# A nanobody against a Lactobacillus helveticus glycoside hydrolase

The starting design was a nanobody that lay with its CDR3 across several strands of a glycoside hydrolase family 68 protein from Lactobacillus helveticus, supported by CDR1. All structures and binding effects described here came from computation, and none was measured.

Target sequence, possibly a single domain: MPVQNAKTGKVFNYKGYQLMIAMMGIPNQNDAHIYLLYNKYNDNNPDHWKCAGPIFGYNATSADQEWSGSATVNKYGSIQLFYTDVDTRKGTNHQKISIVNLKLKVNKKKNKIIITKRSNRHVLFEGDGKYYQTYKQWKDKNKGADNIAMRDAHVISVKGKRYLIFEASTGMANYQGADQIYKWQNYGGTAKEGIKNFLKITADRHDQSCYLG

Starting nanobody: QVQLVESGGGLVQAGGSLKVSCAASGRTDEINSMAWFRQAPGKEREFVSGINSGGSTNYADSVKGRFTISRDNTKNTVSLQMDSLKPEDTAVYYCAASSFVFLVGPYDDLYDYWGQGTQVTVSS

Modelled complex:
Amino acid sequence: MPVQNAKTGKVFNYKGYQLMIAMMGIPNQNDAHIYLLYNKYNDNNPDHWKCAGPIFGYNATSADQEWSGSATVNKYGSIQLFYTDVDTRKGTNHQKISIVNLKLKVNKKKNKIIITKRSNRHVLFEGDGKYYQTYKQWKDKNKGADNIAMRDAHVISVKGKRYLIFEASTGMANYQGADQIYKWQNYGGTAKEGIKNFLKITADRHDQSCYLG
Amino acid sequence: QVQLVESGGGLVQAGGSLKVSCAASGRTDEINSMAWFRQAPGKEREFVSGINSGGSTNYADSVKGRFTISRDNTKNTVSLQMDSLKPEDTAVYYCAASSFVFLVGPYDDLYDYWGQGTQVTVSS
Repeated sequence: MPVQNAKTGKVFNYKGYQLMIAMMGIPNQNDAHIYLLYNKYNDNNPDHWKCAGPIFGYNATSADQEWSGSATVNKYGSIQLFYTDVDTRKGTNHQKISIVNLKLKVNKKKNKIIITKRSNRHVLFEGDGKYYQTYKQWKDKNKGADNIAMRDAHVISVKGKRYLIFEASTGMANYQGADQIYKWQNYGGTAKEGIKNFLKITADRHDQSCYLG
Repeated sequence: QVQLVESGGGLVQAGGSLKVSCAASGRTDEINSMAWFRQAPGKEREFVSGINSGGSTNYADSVKGRFTISRDNTKNTVSLQMDSLKPEDTAVYYCAASSFVFLVGPYDDLYDYWGQGTQVTVSS
């Protein structure tokens, strides 16, 4: 996922560089972590991408993982990473939506970016038993067949309002089919009016495609 | 450009009450979640209370039951009614705002705009 401007959603020009958040892991191994990648801004050569390293350090374990998310840069130049915070202890992948902020240092002479600071992580959303299932509610209804979902956050901006869209286990009937995606009632959380407005704009395009982001 | 201006700070005796207010001006379409933070001398800035665009609220444990956050969306004004004030409530109180619609939490990194602060002093 490209690092974006917090207000516009466009690819951010970080001191002449474009940045990417990449989840990396070995297929079929439950051990995924997020890395910061960079390349010169507007350089379209995929071979020129460099790695600044794992955002959560080289000592991260499979017990505390980071799955897919999104990152924006705010007006103060801080990189805000929204990610899937995964705890694999006790035999399940407990998922939360969490945030960290990053600070970088650019060495243009060496064409190198390093991560100089990562804030403490903060949980934004987790199973609360009200809008999102707790682990027990999910286990009772899903028979433990899949992970409790609270993942894949994306920041979107609509008319000056920023929303966070993510997958979550709500206990509502499973969505199945294109005719259900325009029904705001199939979307949970505290941003009800924002979802209605977003779905209204999408429906007015008449193409019936699923452009949510 | 968004500007946040706090008012209503001052000196009050312990056990008393005070109301601070914050008025937002400029591009107010970006004012969606609002909060109060405070910073006492020699301490880190801490969250006091937040209110999102839907009216949901949150309070730091140290102020629950004593402080009430409220919002007038037509004027883009947030207020903090502070009752049963204690000397440990003495601080500079900062208004903060975010374009995020869901924010009620203590995460100062998510607030895009900040006021200059207003001094609240609680004498013993």

Numbering is sequential along each chain and follows no antibody scheme. In CDR3, Ser99 and Val101 paired their backbones with that of target Arg162. Binder Phe100, Phe102, Tyr107 and Leu110 covered a largely hydrophobic surface that included target Phe82, Ile99, Leu124, Phe125 and Leu164, while binder Asp112 and Tyr113 met target Lys75. In CDR1, Asn32 hydrogen-bonded to target Gly160 and Lys161, and Glu30 formed a salt bridge with target Lys7, which also lay near the like-charged binder Arg27.

Each trial was compared with the parent sequence, the best design up to that point. All replacements were in the binder.

## Trial 1: p.Asp112Ala

The replacement p.Asp112Ala was predicted to impair binding severely. The aspartate's backbone had hydrogen-bonded to target Lys75 and Tyr76, but the variant could not be placed reliably. Since alanine retains that backbone, the carboxylate probably mattered too, perhaps by complementing nearby positive charge.

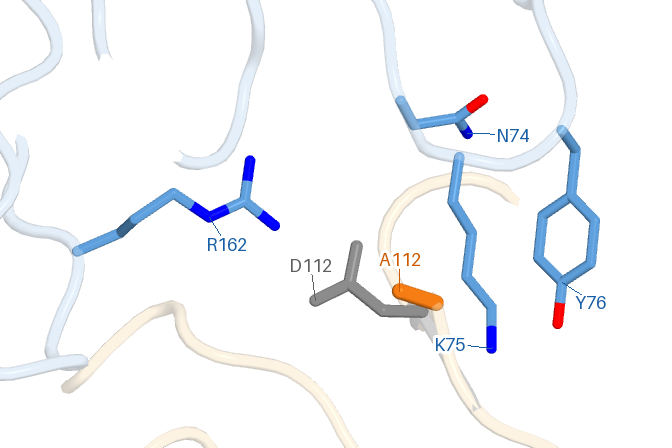
p.Asp112Ala is overlaid on the parent pose near target Lys75, Tyr76 and Arg162, with the old side chain gray, the new one orange and target residues blue. Each close-up shows one of several predicted models, with close polar atoms joined by dashes; the text goes by what most predictions agree on, which may be fewer bonds.

## Trial 2: p.Phe100Asp

This replacement was predicted to be roughly neutral and was not kept. Phenylalanine had rested against target Phe82, Val155 and Arg162, whereas aspartate hydrogen-bonded to target Gln80 in a different pose. Because the binder moved, the result did not show that the hydrophobic patch accepted a charge.

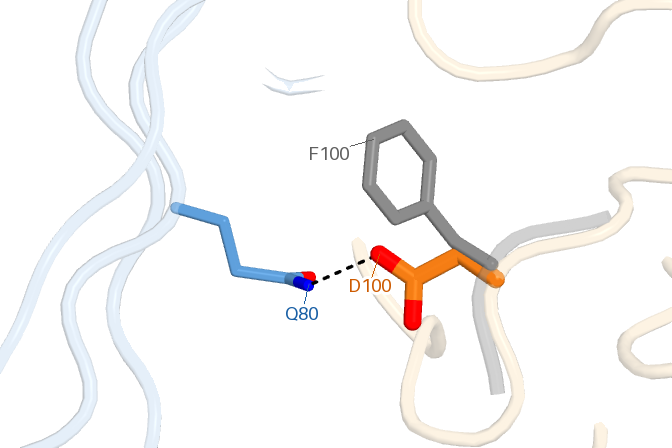
p.Phe100Asp is shown beside target Gln80, with the old binder overlaid on the new pose.

## Trial 3: p.Ser99Gly + p.Asp112Arg

Together, these replacements were predicted to diminish binding greatly. Serine had paired with target Arg162 and aspartate with target Lys75 and Tyr76; the variant had no dependable placement. Glycine may have loosened the loop, or arginine may have been repelled by basic neighbours, but neither was tested alone.

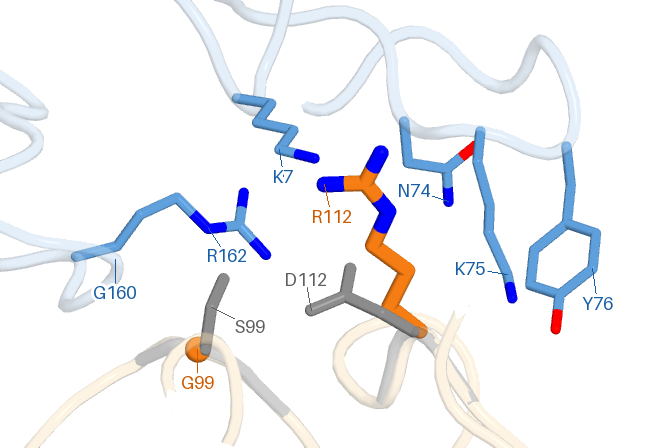
p.Ser99Gly + p.Asp112Arg is overlaid on the parent pose near target Lys7, Lys75, Tyr76 and Arg162.

## Trial 4: p.Tyr113Gln

Glutamine at position 113 was predicted to be deleterious. Tyrosine had lain against target Lys75, while glutamine only grazed that residue and target Tyr76. The ring probably offered a better surface for the lysine's aliphatic stem.

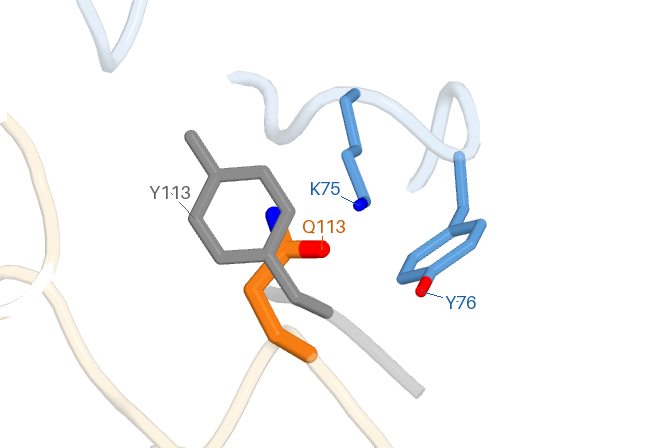
p.Tyr113Gln is shown with target Lys75 and Tyr76.

## Trial 5: p.Ser99Thr

The conservative p.Ser99Thr was predicted to impair binding. Threonine preserved the backbone pairing and packing with target Arg162 and added hydrogen bonding to it, so the contacts did not explain the loss. Branching next to the backbone may have fitted poorly.

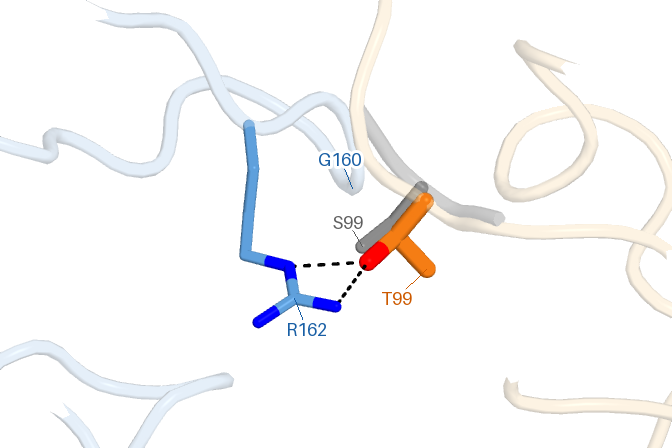
p.Ser99Thr is shown with target Gly160 and Arg162.

## Trial 6: p.Phe100Asn + p.Asp112Thr

This pair was predicted to be strongly deleterious, and its position on the target was uncertain. It removed both the ring beside target Phe82 and Val155 and the acid near target Lys75. Trial 1 suggested that losing the acid could suffice, although the effects were not separated here.

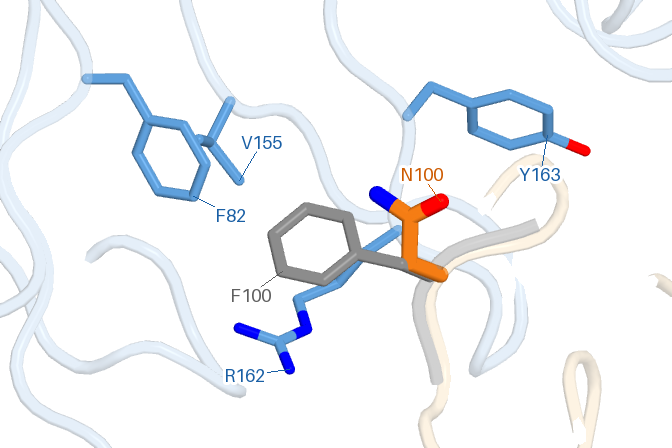
p.Phe100Asn is overlaid on the parent pose among target Phe82, Val155, Arg162 and Tyr163.

## Trial 7: p.Ser98Ala + p.Tyr107His

The combination was predicted to diminish binding. Neither residue at position 98 held a lasting contact. Tyrosine had touched target His122 and Leu124 and hydrogen-bonded to the backbone of target Val123; histidine met target Ile99 and His122 without that bond.

Elsewhere, binder Asn32 lost contacts, binder Phe100 and Phe102 reached target Tyr163, and binder Leu103 took over target Phe125 from Phe102. The smaller ring may have anchored the loop less well, but an indirect effect of the alanine remained possible.

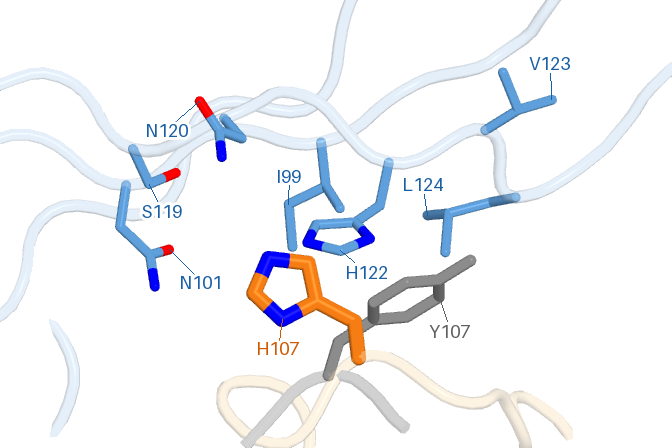
p.Tyr107His is shown with target Ile99, His122, Val123 and Leu124.

## Trial 8: p.Ser99Tyr

Tyrosine at position 99 was predicted to impair binding sharply. Serine had sat closely against target Arg162, and no trustworthy complex emerged for the variant. A bulky, rigid ring may have obstructed the backbone pairing.

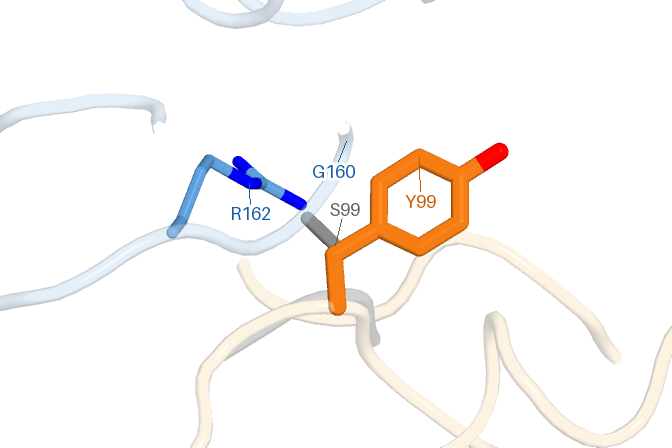
p.Ser99Tyr is shown beside target Gly160 and Arg162.

## Trial 9: p.Phe102Leu + p.Asp109Gly

These replacements were predicted to improve binding, and the variant became the parent sequence. Phenylalanine had contacted target Phe125 and Leu164, whereas leucine met Ala191 in a target loop. Aspartate had leaned on and hydrogen-bonded to target Asn101, with its backbone bonded to target Gln80. Glycine bonded to both through its backbone.

Binder Phe100 gained contact with target Tyr163, and binder Leu103 with target Phe125. Binder Tyr107 left target Val123 and Leu124 and reached Ile99, while binder Asn32 lost its packing against target Lys161. Smaller side chains may have let CDR3 settle more comfortably, but neither replacement could be credited alone.

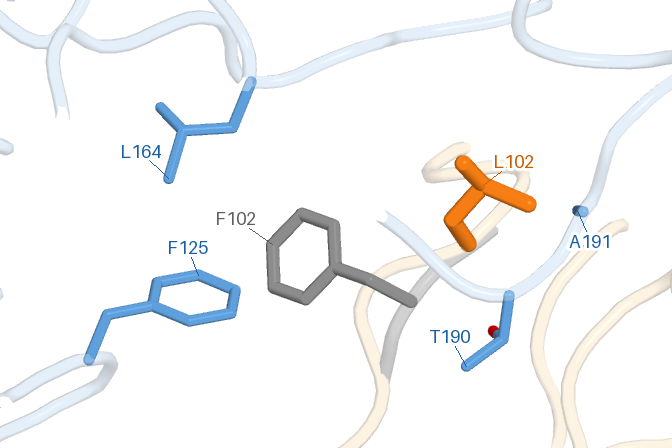
p.Phe102Leu is shown with target Phe125, Leu164, Thr190 and Ala191.

## Trial 10: p.Leu103Arg + p.Tyr107Arg

The paired arginines were predicted to be highly deleterious, leaving the binding mode unresolved. Leucine had covered target Phe125, and tyrosine had nestled against target Ile99, Asn101 and His122 while hydrogen-bonding to target Asn101 and Ser119. Burying charge at either site was plausibly costly.

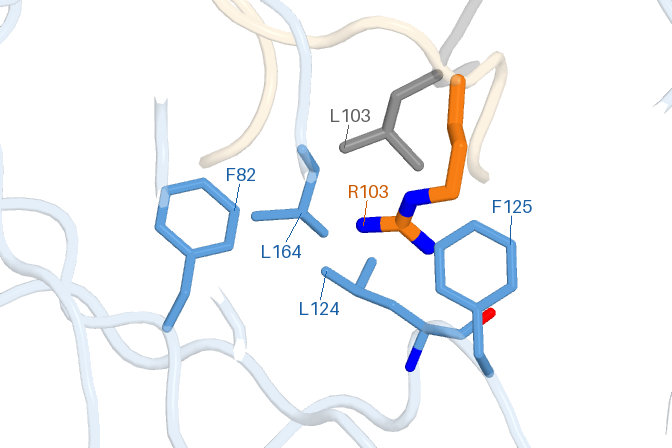
p.Leu103Arg is overlaid on the parent pose near target Phe82, Leu124, Phe125 and Leu164.

## Trial 11: p.Ser56Ala

In CDR2, p.Ser56Ala was predicted to leave binding about unchanged and was not retained. Serine had only brushed target Thr190, and alanine sat more snugly against it. This small contact apparently contributed little.

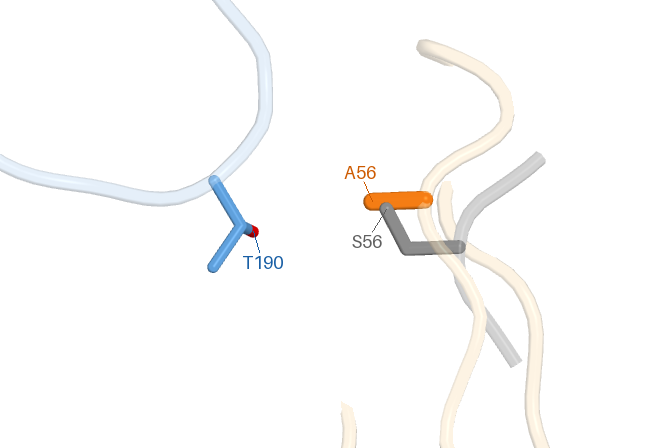
p.Ser56Ala is shown beside target Thr190.

## Trial 12: p.Tyr107Ala

Shortening binder Tyr107 to alanine was predicted to diminish binding greatly. Contact with target His122 survived, but the packing against target Ile99 and Asn101 and the hydrogen bonds to target Asn101 and Ser119 disappeared. The site appeared to need tyrosine's combination of broad ring and polar tip.

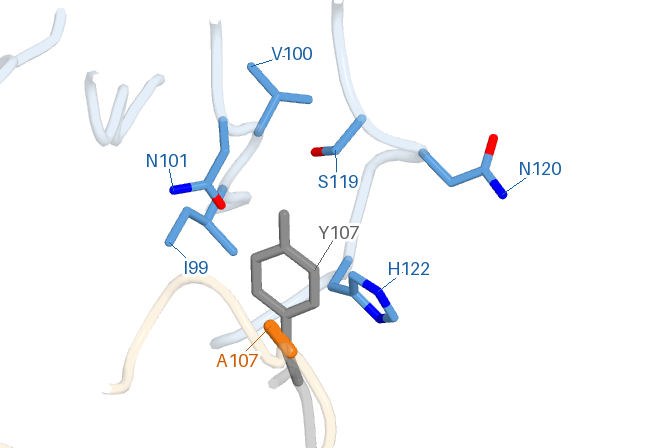
p.Tyr107Ala is shown with target Ile99, Asn101, Ser119 and His122.

## Trial 13: p.Asp112His

Histidine at position 112 was predicted to impair binding severely. In the parent sequence, the aspartate now formed a salt bridge with target Arg162; histidine instead hydrogen-bonded to target Gln80. Loss of negative charge was a likely cause, consistent with the alanine, arginine and threonine variants.

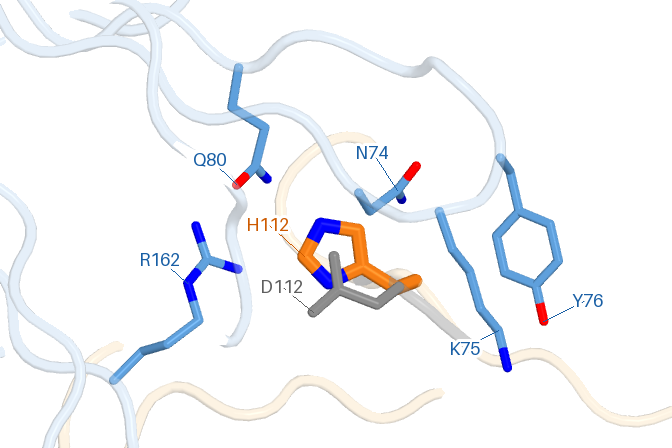
p.Asp112His is shown with target Lys75, Tyr76, Gln80 and Arg162.

## Trial 14: p.Leu102Ile

The isomeric replacement p.Leu102Ile was predicted to be essentially neutral, so leucine stayed. Isoleucine kept the contact with target Ala191 and also reached target Tyr163, Leu212 and Gly213. The position seemed to accept either aliphatic shape, and touching more residues brought no evident advantage.

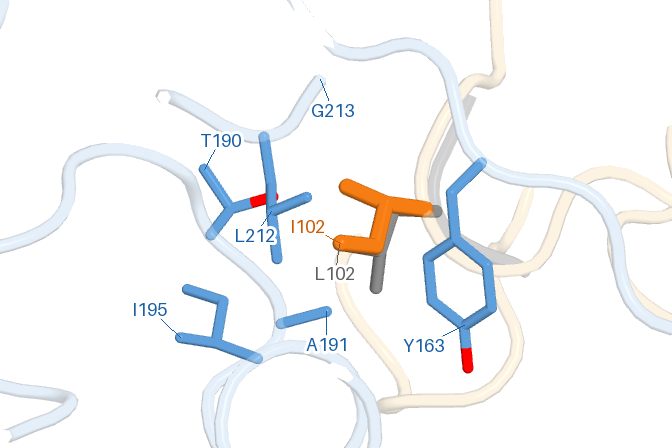
p.Leu102Ile is shown with target Tyr163, Ala191, Leu212 and Gly213.

## Trial 15: p.Ser99Gln

Glutamine at position 99 was predicted to boost binding and was carried into the parent sequence. It kept the backbone pairing with target Arg162, exchanged serine's additional hydrogen bonding there for packing, and hydrogen-bonded to the backbone of target Ala6. Binder Asn32 lost its bond to target Lys161. Longer than threonine and more flexible than tyrosine, glutamine probably reached a new partner without crowding the paired backbones.

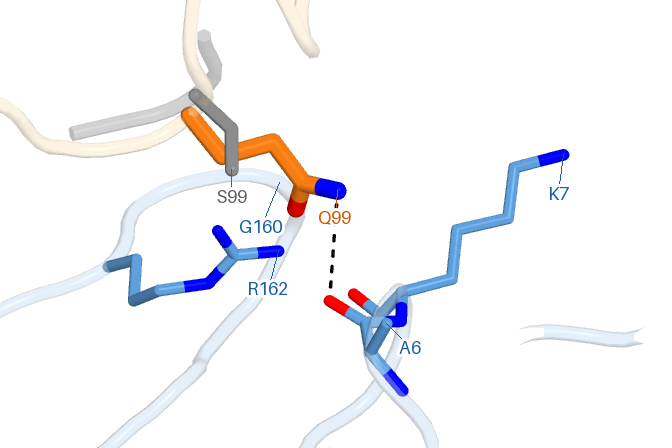
p.Ser99Gln is shown with target Ala6, Lys7, Gly160 and Arg162.

## Trial 16: p.Glu30Ser + p.Pro106Ala

This pair was predicted to be strongly deleterious. Glutamate's packing and salt bridge with target Lys7 gave way to a glancing serine contact with target Gly160. Proline had skimmed target His122, and alanine made no consistent contact. Binder Asn32 also lost its bond to target Gly160.

New contacts of binder Leu110 with target Ile99 and binder Tyr113 with target Lys75 did not compensate. The lost charge pair, the loss of proline's rigidity, or both could have been responsible.

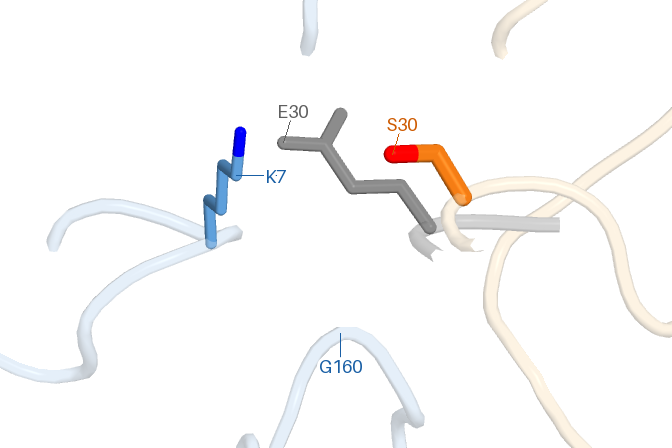
p.Glu30Ser is shown with target Lys7 and Gly160.

## Trial 17: p.Tyr107Ile

Isoleucine at position 107 was predicted to diminish binding drastically, and the variant found no convincing placement. Tyrosine had combined packing around target Ile99 and His122 with hydrogen bonds to target Asn101 and Ser119. Hydrophobicity alone seemed insufficient to replace it.

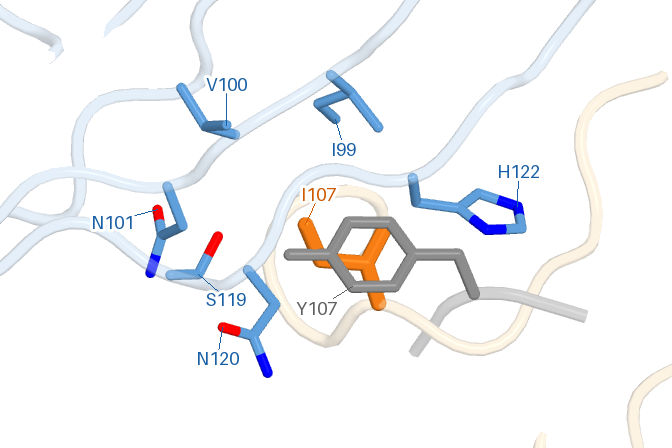
p.Tyr107Ile is shown with target Ile99, Asn101, Ser119 and His122.

## The final design: p.Ser99Gln + p.Phe102Leu + p.Asp109Gly

The best design combined the replacements from trials 9 and 15. Together they were predicted to improve binding greatly over the start, and the interface was modelled with confidence.

Final nanobody: QVQLVESGGGLVQAGGSLKVSCAASGRTDEINSMAWFRQAPGKEREFVSGINSGGSTNYADSVKGRFTISRDNTKNTVSLQMDSLKPEDTAVYYCAASQFVLLVGPYDGLYDYWGQGTQVTVSS

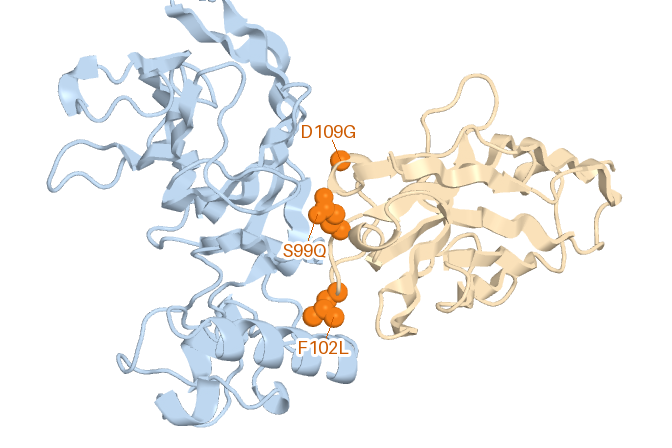
The final complex is shown with the target pale blue, the binder pale orange and the side chains that differ from the start as orange spheres.

## What this target wants from a binder

The predictions favored a CDR3 whose backbone paired with target Arg162 at binder positions 99 and 101. At 99, flexible, polar glutamine did best, reaching target Ala6. The clearest requirements were tyrosine at 107, for packing and hydrogen bonding around target Asn101, and aspartate at 112, opposite target Arg162. They also favored keeping binder Tyr113 and, on evidence from a paired replacement only, binder Glu30 opposite target Lys7.

Hydrophobic cover came from binder Phe100, against target Phe82, Tyr163 and Leu164, and binder Leu103, against target Phe125, although neither was shown to be indispensable. Leucine at 102, which ended beside target Gly194, was favored jointly with glycine at 109, and isoleucine served about equally at 102.

The predictions argued against threonine or tyrosine at 99, replacing the tyrosine at 107, removing the acid at 112, and introducing arginines at 103 and 107 together.